# Side-chain swaps in a minibinder against a MepB family protein

The target is a MepB family protein from Myroides.

Target sequence: MQIYLNHLQANVSISNPMTPLTELSPIHEKNEYNAHTFKIGEKKVIYRQAKITPKKIGLFVAIWKRNKQGITQPYQTDDAFDFMMISVQTDKCNGYFLFPKEVLGSLGIISTNNKEGKRGMRVYPTLETDMNKQALKTYHSQISFFHVVK

Starting binder sequence: PTIDQIKMFYNSIVKQYEKLLRDIKKYKASGGDLKDDEDVDITFGVIDDEMNAYEEDLKEFKKTPDYKKYKKEFDMYLNKYKELKKKYKKLRSQ

Computed backbone of the complex, before any changes:
Amino acid sequence: MQIYLNHLQANVSISNPMTPLTELSPIHEKNEYNAHTFKIGEKKVIYRQAKITPKKIGLFVAIWKRNKQGITQPYQTDDAFDFMMISVQTDKCNGYFLFPKEVLGSLGIISTNNKEGKRGMRVYPTLETDMNKQALKTYHSQISFFHVVK
Amino acid sequence: PTIDQIKMFYNSIVKQYEKLLRDIKKYKASGGDLKDDEDVDITFGVIDDEMNAYEEDLKEFKKTPDYKKYKKEFDMYLNKYKELKKKYKKLRSQ
């Protein structure tokens, strides 16, 4: 986790990349994704480490929250966050996706007025030869938000 | 966890299982391969995660004093969950 947070803090491209990283807080229910929230300056970030799924291309990440009644739901546009950060570590790749909230809305990942979001997503950090048509489309929609570490 | 959380978390898994059935029905109507559908793939992953979390919650609830107080309700949800898991595993193997 720390290598990705260090890279983000040093390389955040939006005007002031050297702003402090504060309020790092774990989400214990999602420990297998090393789930945290934190701030970089005034920007609020939802952090997950994506999970390798040996039988499928790409990595899986849970991106649900629980409401006050304990029911899982997608994140939504009026939630108090600015970015989702999805770190990836494979034999081929080390880095993270940094998705602005508005992009997550456009991709249908978070709920909007017209469409319910998703409780999980698959991320593709590399182009693979056996990707189906839908996986290729998803890869191309994500890859411009990917930051290589090292 | 509380007895109310045991009930609510079960209902959350049921909602995801029902979504999975809708996703499969929709995808079969399009003539596609289930393994290639993004919504089906995502919903399988989500149910796996919620079921893993729920099983830990069931174990932790048994360790609390509330287990004796709410044993009848707890055992009902444990049995409901076992049946749901059986249906889910059969569906996932297809």

Every structure and binding outcome here comes from prediction, and none from measurement.

## 1. S12M/D36Y/D39M

Binder S12, in helix 1, rests against target I71 and hydrogen-bonds to the backbone of target T72. In helix 2, D36 hydrogen-bonds to target N132, and D39 forms a salt bridge with target K118.

With these swaps in place, the binder is predicted to fall far behind the starting design, which remains the parent sequence. The variant cannot be placed reliably on the target, so its contacts offer no explanation.

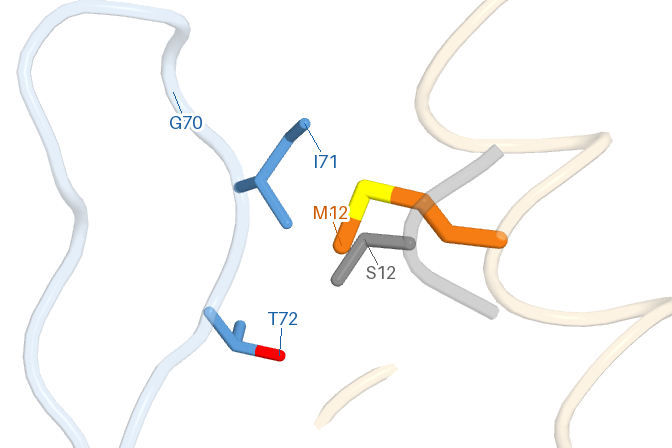
S12M beside target G70, I71 and T72, with the old side chain gray, the new one orange and target residues blue. Dashes in these pictures mark polar contacts in a single prediction; some don't hold up in repeat predictions, and the text doesn't count them.

## 2. D37E

Binder D37, in helix 2, has no stable contact with the target. Once D37E is introduced, the predicted interaction strengthens, and this variant becomes the parent sequence.

E37 only grazes target N132. Elsewhere, binder E50 meets target W64, while the binder's K35 backbone loses its hydrogen bond to target K56. The longer acid may subtly reseat the helix, but its own contact hardly explains the gain.

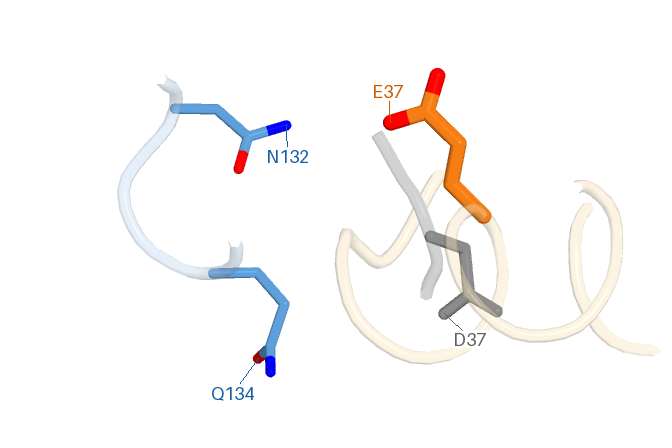
D37E near target N132 and Q134.

## 3. L34D

Binder L34, in helix 2, lies against target N132. The L34D variant's computed affinity is about level with that of the parent sequence, so leucine stays.

D34 keeps that contact and hydrogen-bonds to the backbone of target K133. Losses elsewhere, including binder S12's hydrogen bond and binder D39's salt bridge, may cancel the benefit.

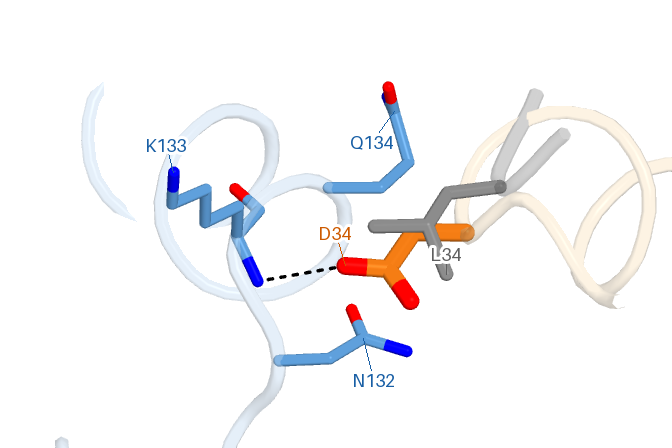
L34D with target N132, K133 and Q134.

## 4. L34V/D41E/D57R

Along binder helix 2, L34 touches target N132, D41 forms salt bridges with target K56 and R122, and D57 sits near the like charge of target E29. With these swaps in place, the binder is expected to underperform the parent sequence by a wide margin, and all are dropped.

V34 shifts to target Q134, and E41 retains the bridges. R57 pairs with target E29 but approaches the positive target R66, while binder D49 loses its bridge to target K51. Repulsion or the extra length at 41 could contribute, though this variant cannot separate them.

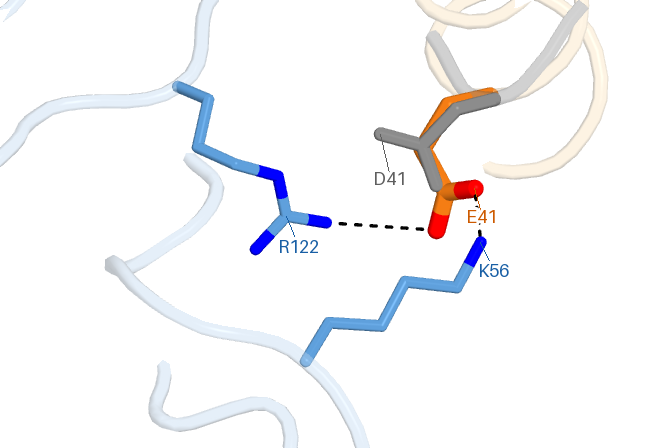
D41E with target K56 and R122.

## 5. D41P/A53L/D57N

In helix 2, binder D41 pairs with target K56 and R122, A53 brushes target E29, and D57 lies near that same acid. Once these swaps are introduced, the modelled interaction weakens sharply, and the parent sequence stands.

P41 scarcely reaches its former partners, L53 leans on target W64, and N57 has no lasting contact. Proline removes the charge and tends to distort helices, making it a plausible but unisolated cause.

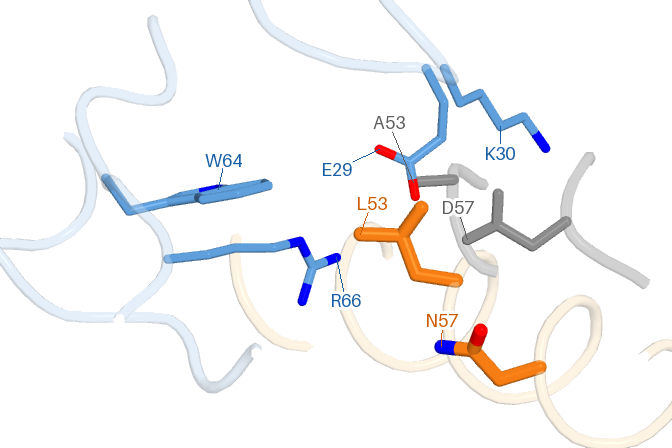
A53L and D57N among target E29, K30, W64 and R66.

## 6. N52S

Binder N52, in helix 2, just reaches target E32. In silico, the N52S variant's affinity is roughly on par with that of the parent sequence, which keeps asparagine. Serine makes similarly faint contact, so exchanging these small polar groups probably changes little.

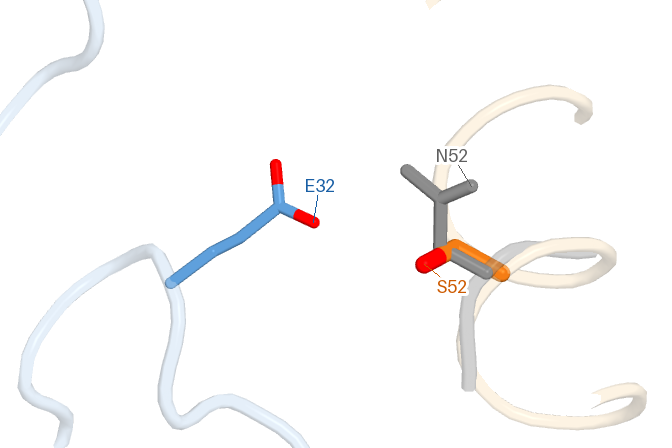
N52S beside target E32.

## 7. S12M

Binder S12 touches target I71 and hydrogen-bonds to the target T72 backbone. With S12M alone in place, the binder is predicted to bind far more weakly than the parent sequence, so serine stays.

M12 contacts target I71 and T72 without the hydrogen bond, and binder K15 and D39 lose their partners. The site appears to suit a small hydroxyl better than a long nonpolar chain. This swap could be enough to account for variant 1.

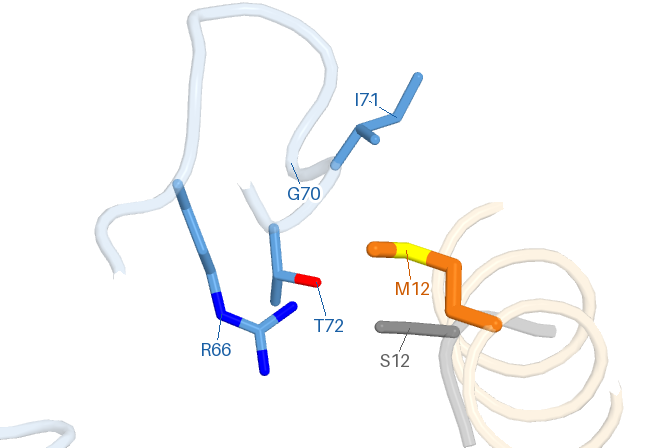
S12M with target R66, G70, I71 and T72.

## 8. D41E

Binder D41 bridges to target K56 and R122. Once D41E is introduced by itself, the predicted interaction weakens, and the swap is discarded.

E41 holds target K56 but loses target R122, suggesting that length matters as well as charge. The lost bridge is not a general explanation, since variant 4 keeps it with glutamate and still does poorly.

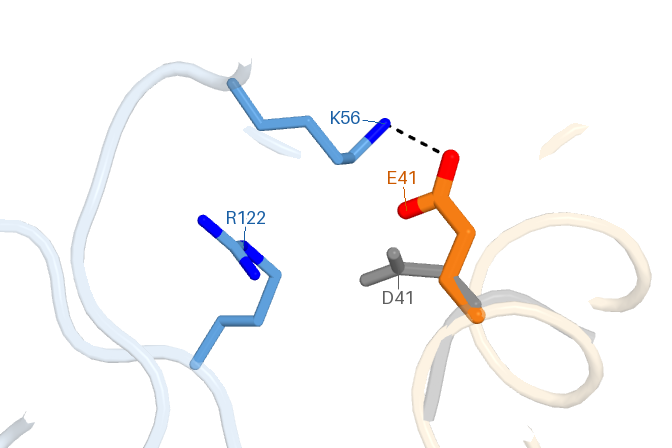
D41E beside target K56 and R122.

## 9. M8Y

Binder M8, in helix 1, rests on target Q69. The M8Y variant's computed affinity about equals that of the parent sequence, which is retained.

The ring reaches target Q69 and I71, but binder S12 and K15 lose touch with the latter. The added bulk seems mainly to redistribute contacts.

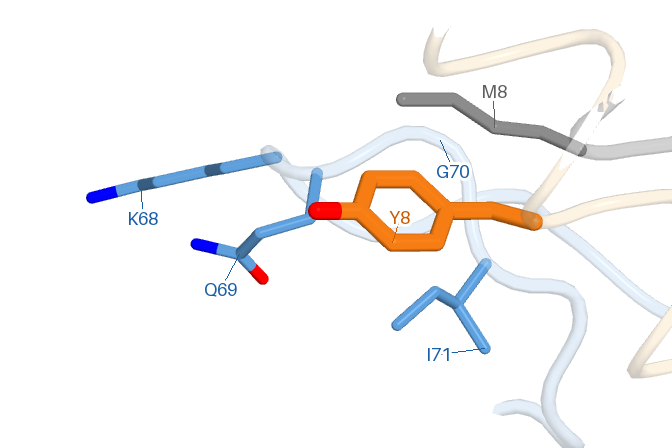
M8Y with target K68, Q69, G70 and I71.

## 10. F9D

Binder F9, in helix 1, lies against target R66 and G70. With F9D in place, the binder is predicted to roughly match the parent sequence, and phenylalanine stays.

D9 forms a salt bridge with target R66 but sits near the negative target E29, and binder S12 loses its hydrogen bond. The new attraction may merely offset these costs.

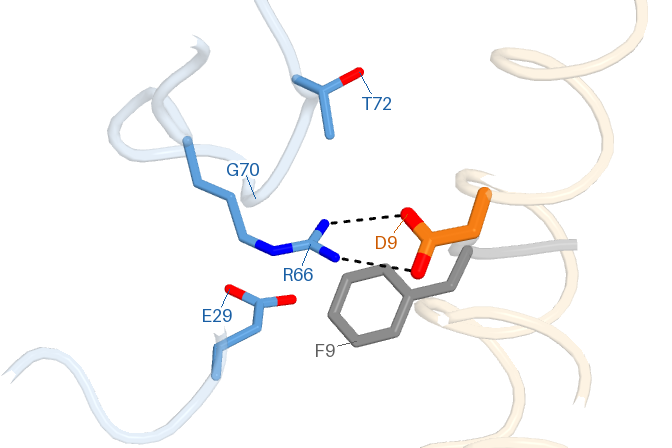
F9D among target E29, R66, G70 and T72.

## 11. M8N

Binder M8 touches target Q69 without hydrogen-bonding to it. Once M8N is introduced, the modelled interaction strengthens, and the swap joins D37E in the parent sequence.

N8 hydrogen-bonds to the target Q69 backbone and contacts target I71. Binder Q5 gains a hydrogen bond to the target K68 backbone, and binder F9 meets target W64. Tyrosine also brings those I71 and W64 contacts without benefit, so the backbone bonds are the likelier reason.

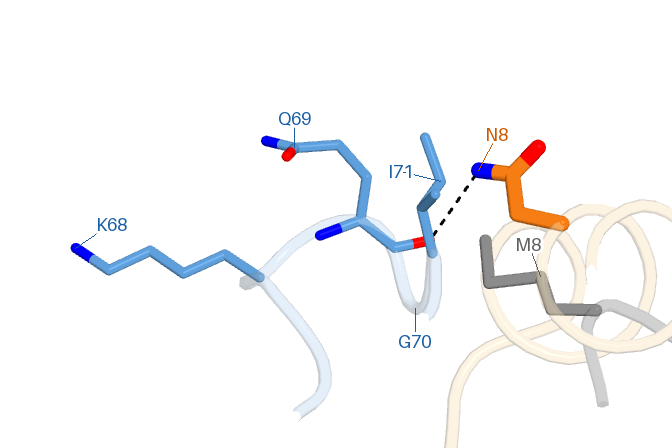
M8N with target K68, Q69, G70 and I71.

## 12. L34N

Binder L34 now touches target N132 and K133. In silico, the L34N variant's affinity stays close to that of the parent sequence, so the swap is not kept. N34 contacts only target N132. Together with L34D, this suggests the position does not need a hydrophobic residue.

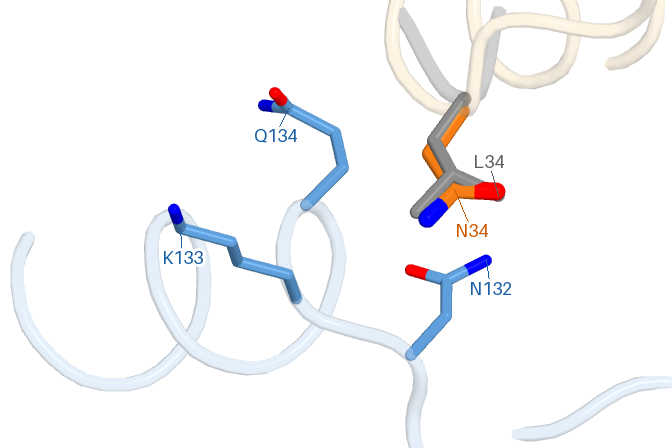
L34N near target N132, K133 and Q134.

## 13. E50Q

Binder E50, in helix 2, contacts target W64, hydrogen-bonds to target T72 and forms a salt bridge with target R119. With E50Q in place, the binder is expected to bind about as well as the parent sequence, which stays unchanged.

The neutral amide gives up the salt bridge but keeps its other contacts, while binder D49 loses a hydrogen bond to target Y33. The charge at 50 appears dispensable.

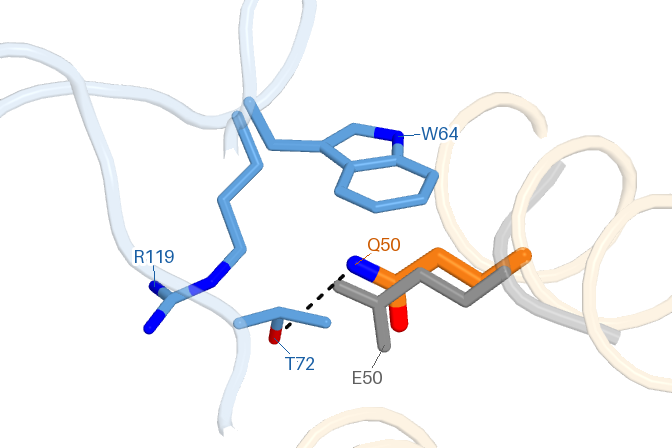
E50Q with target W64, T72 and R119.

## 14. D49S/E50T/D57E

In helix 2, binder D49 touches target Y33, A62 and W64, hydrogen-bonds to that tyrosine and sits near the negative target E32. Binder E50 engages target W64, T72 and R119, and binder D57 now pairs with target R66. Once these swaps are introduced, the predicted interaction strengthens, and all three enter the parent sequence.

S49 rests against target Y33 and hydrogen-bonds to target W64, which T50 also touches. E57 keeps the bridge to target R66, despite nearing target E29. Binder N52 gains a hydrogen bond to target E32. Removing the acid at 49 may relieve repulsion there, but no swap can be credited individually.

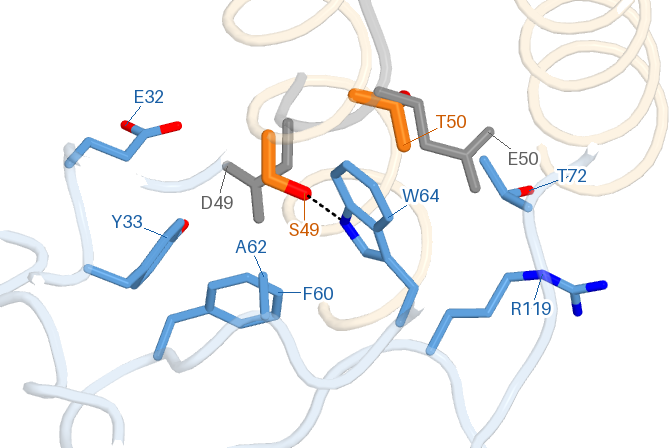
D49S and E50T among target residues including E32, Y33, W64, T72 and R119.

## 15. T50M

Binder T50 sits against target W64. The T50M variant's computed affinity is comparable to that of the parent sequence, and threonine stays. Methionine also reaches target T72, but extra coverage here apparently adds little.

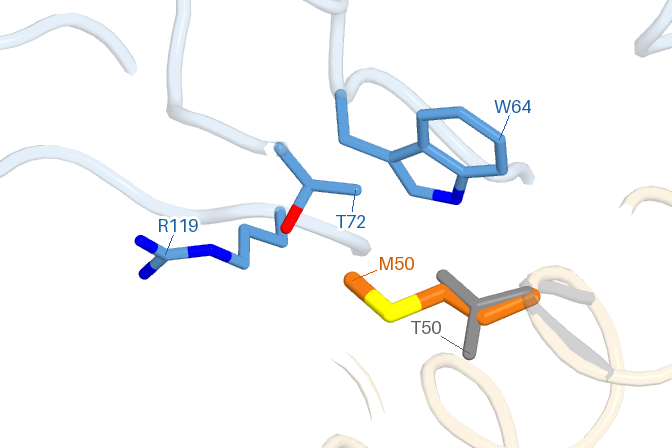
T50M with target W64, T72 and R119.

## 16. E38N

Binder E38, in helix 2, hydrogen-bonds to target Q134 and T138. With E38N in place, the binder is predicted to perform much like the parent sequence, which keeps glutamate.

N38 still touches target Q134 but loses the hydrogen bonds, and binder D41 loses its bridge to target K56. The contacts do not explain why this costs so little.

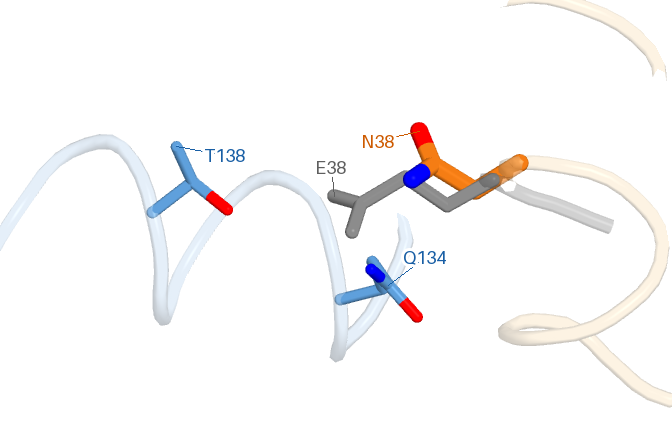
E38N beside target Q134 and T138.

## What the target wants from a binder

The best design is variant 14, carrying M8N/D37E/D49S/E50T/D57E, and its predicted binding is far better than that of the starting design.

Final sequence: PTIDQIKNFYNSIVKQYEKLLRDIKKYKASGGDLKDEEDVDITFGVIDSTMNAYEEELKEFKKTPDYKKYKKEFDMYLNKYKELKKKYKKLRSQ

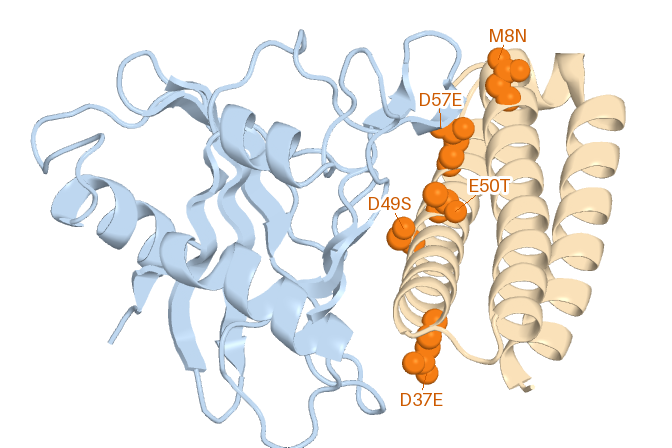
The final complex, with the target pale blue, the binder pale orange and side chains that differ from the start as orange spheres.

On binder helix 1, the predictions favor small polar side chains that hydrogen-bond to the target backbone: asparagine at 8 for target Q69 and serine at 12 for target T72. Between them, binder F9 covers target W64 and R66, although aspartate is tolerated at 9 in an earlier parent sequence.

On helix 2, they favor a short acid at 41, facing target K56 and R122, and glutamate over aspartate at 37. Binder I42 and V46, never varied, supply nonpolar contact with target F60, R119, G120 and M121. Binder S49, T50 and E57 are favored as a set, placing small neutral groups by target W64 and an acid by target R66. Binder positions 34, 38, 50 and 52 tolerate the single swaps tried.

The predictions argue against methionine at 12 and glutamate at 41 and, less certainly, against proline at 41 or arginine at 57.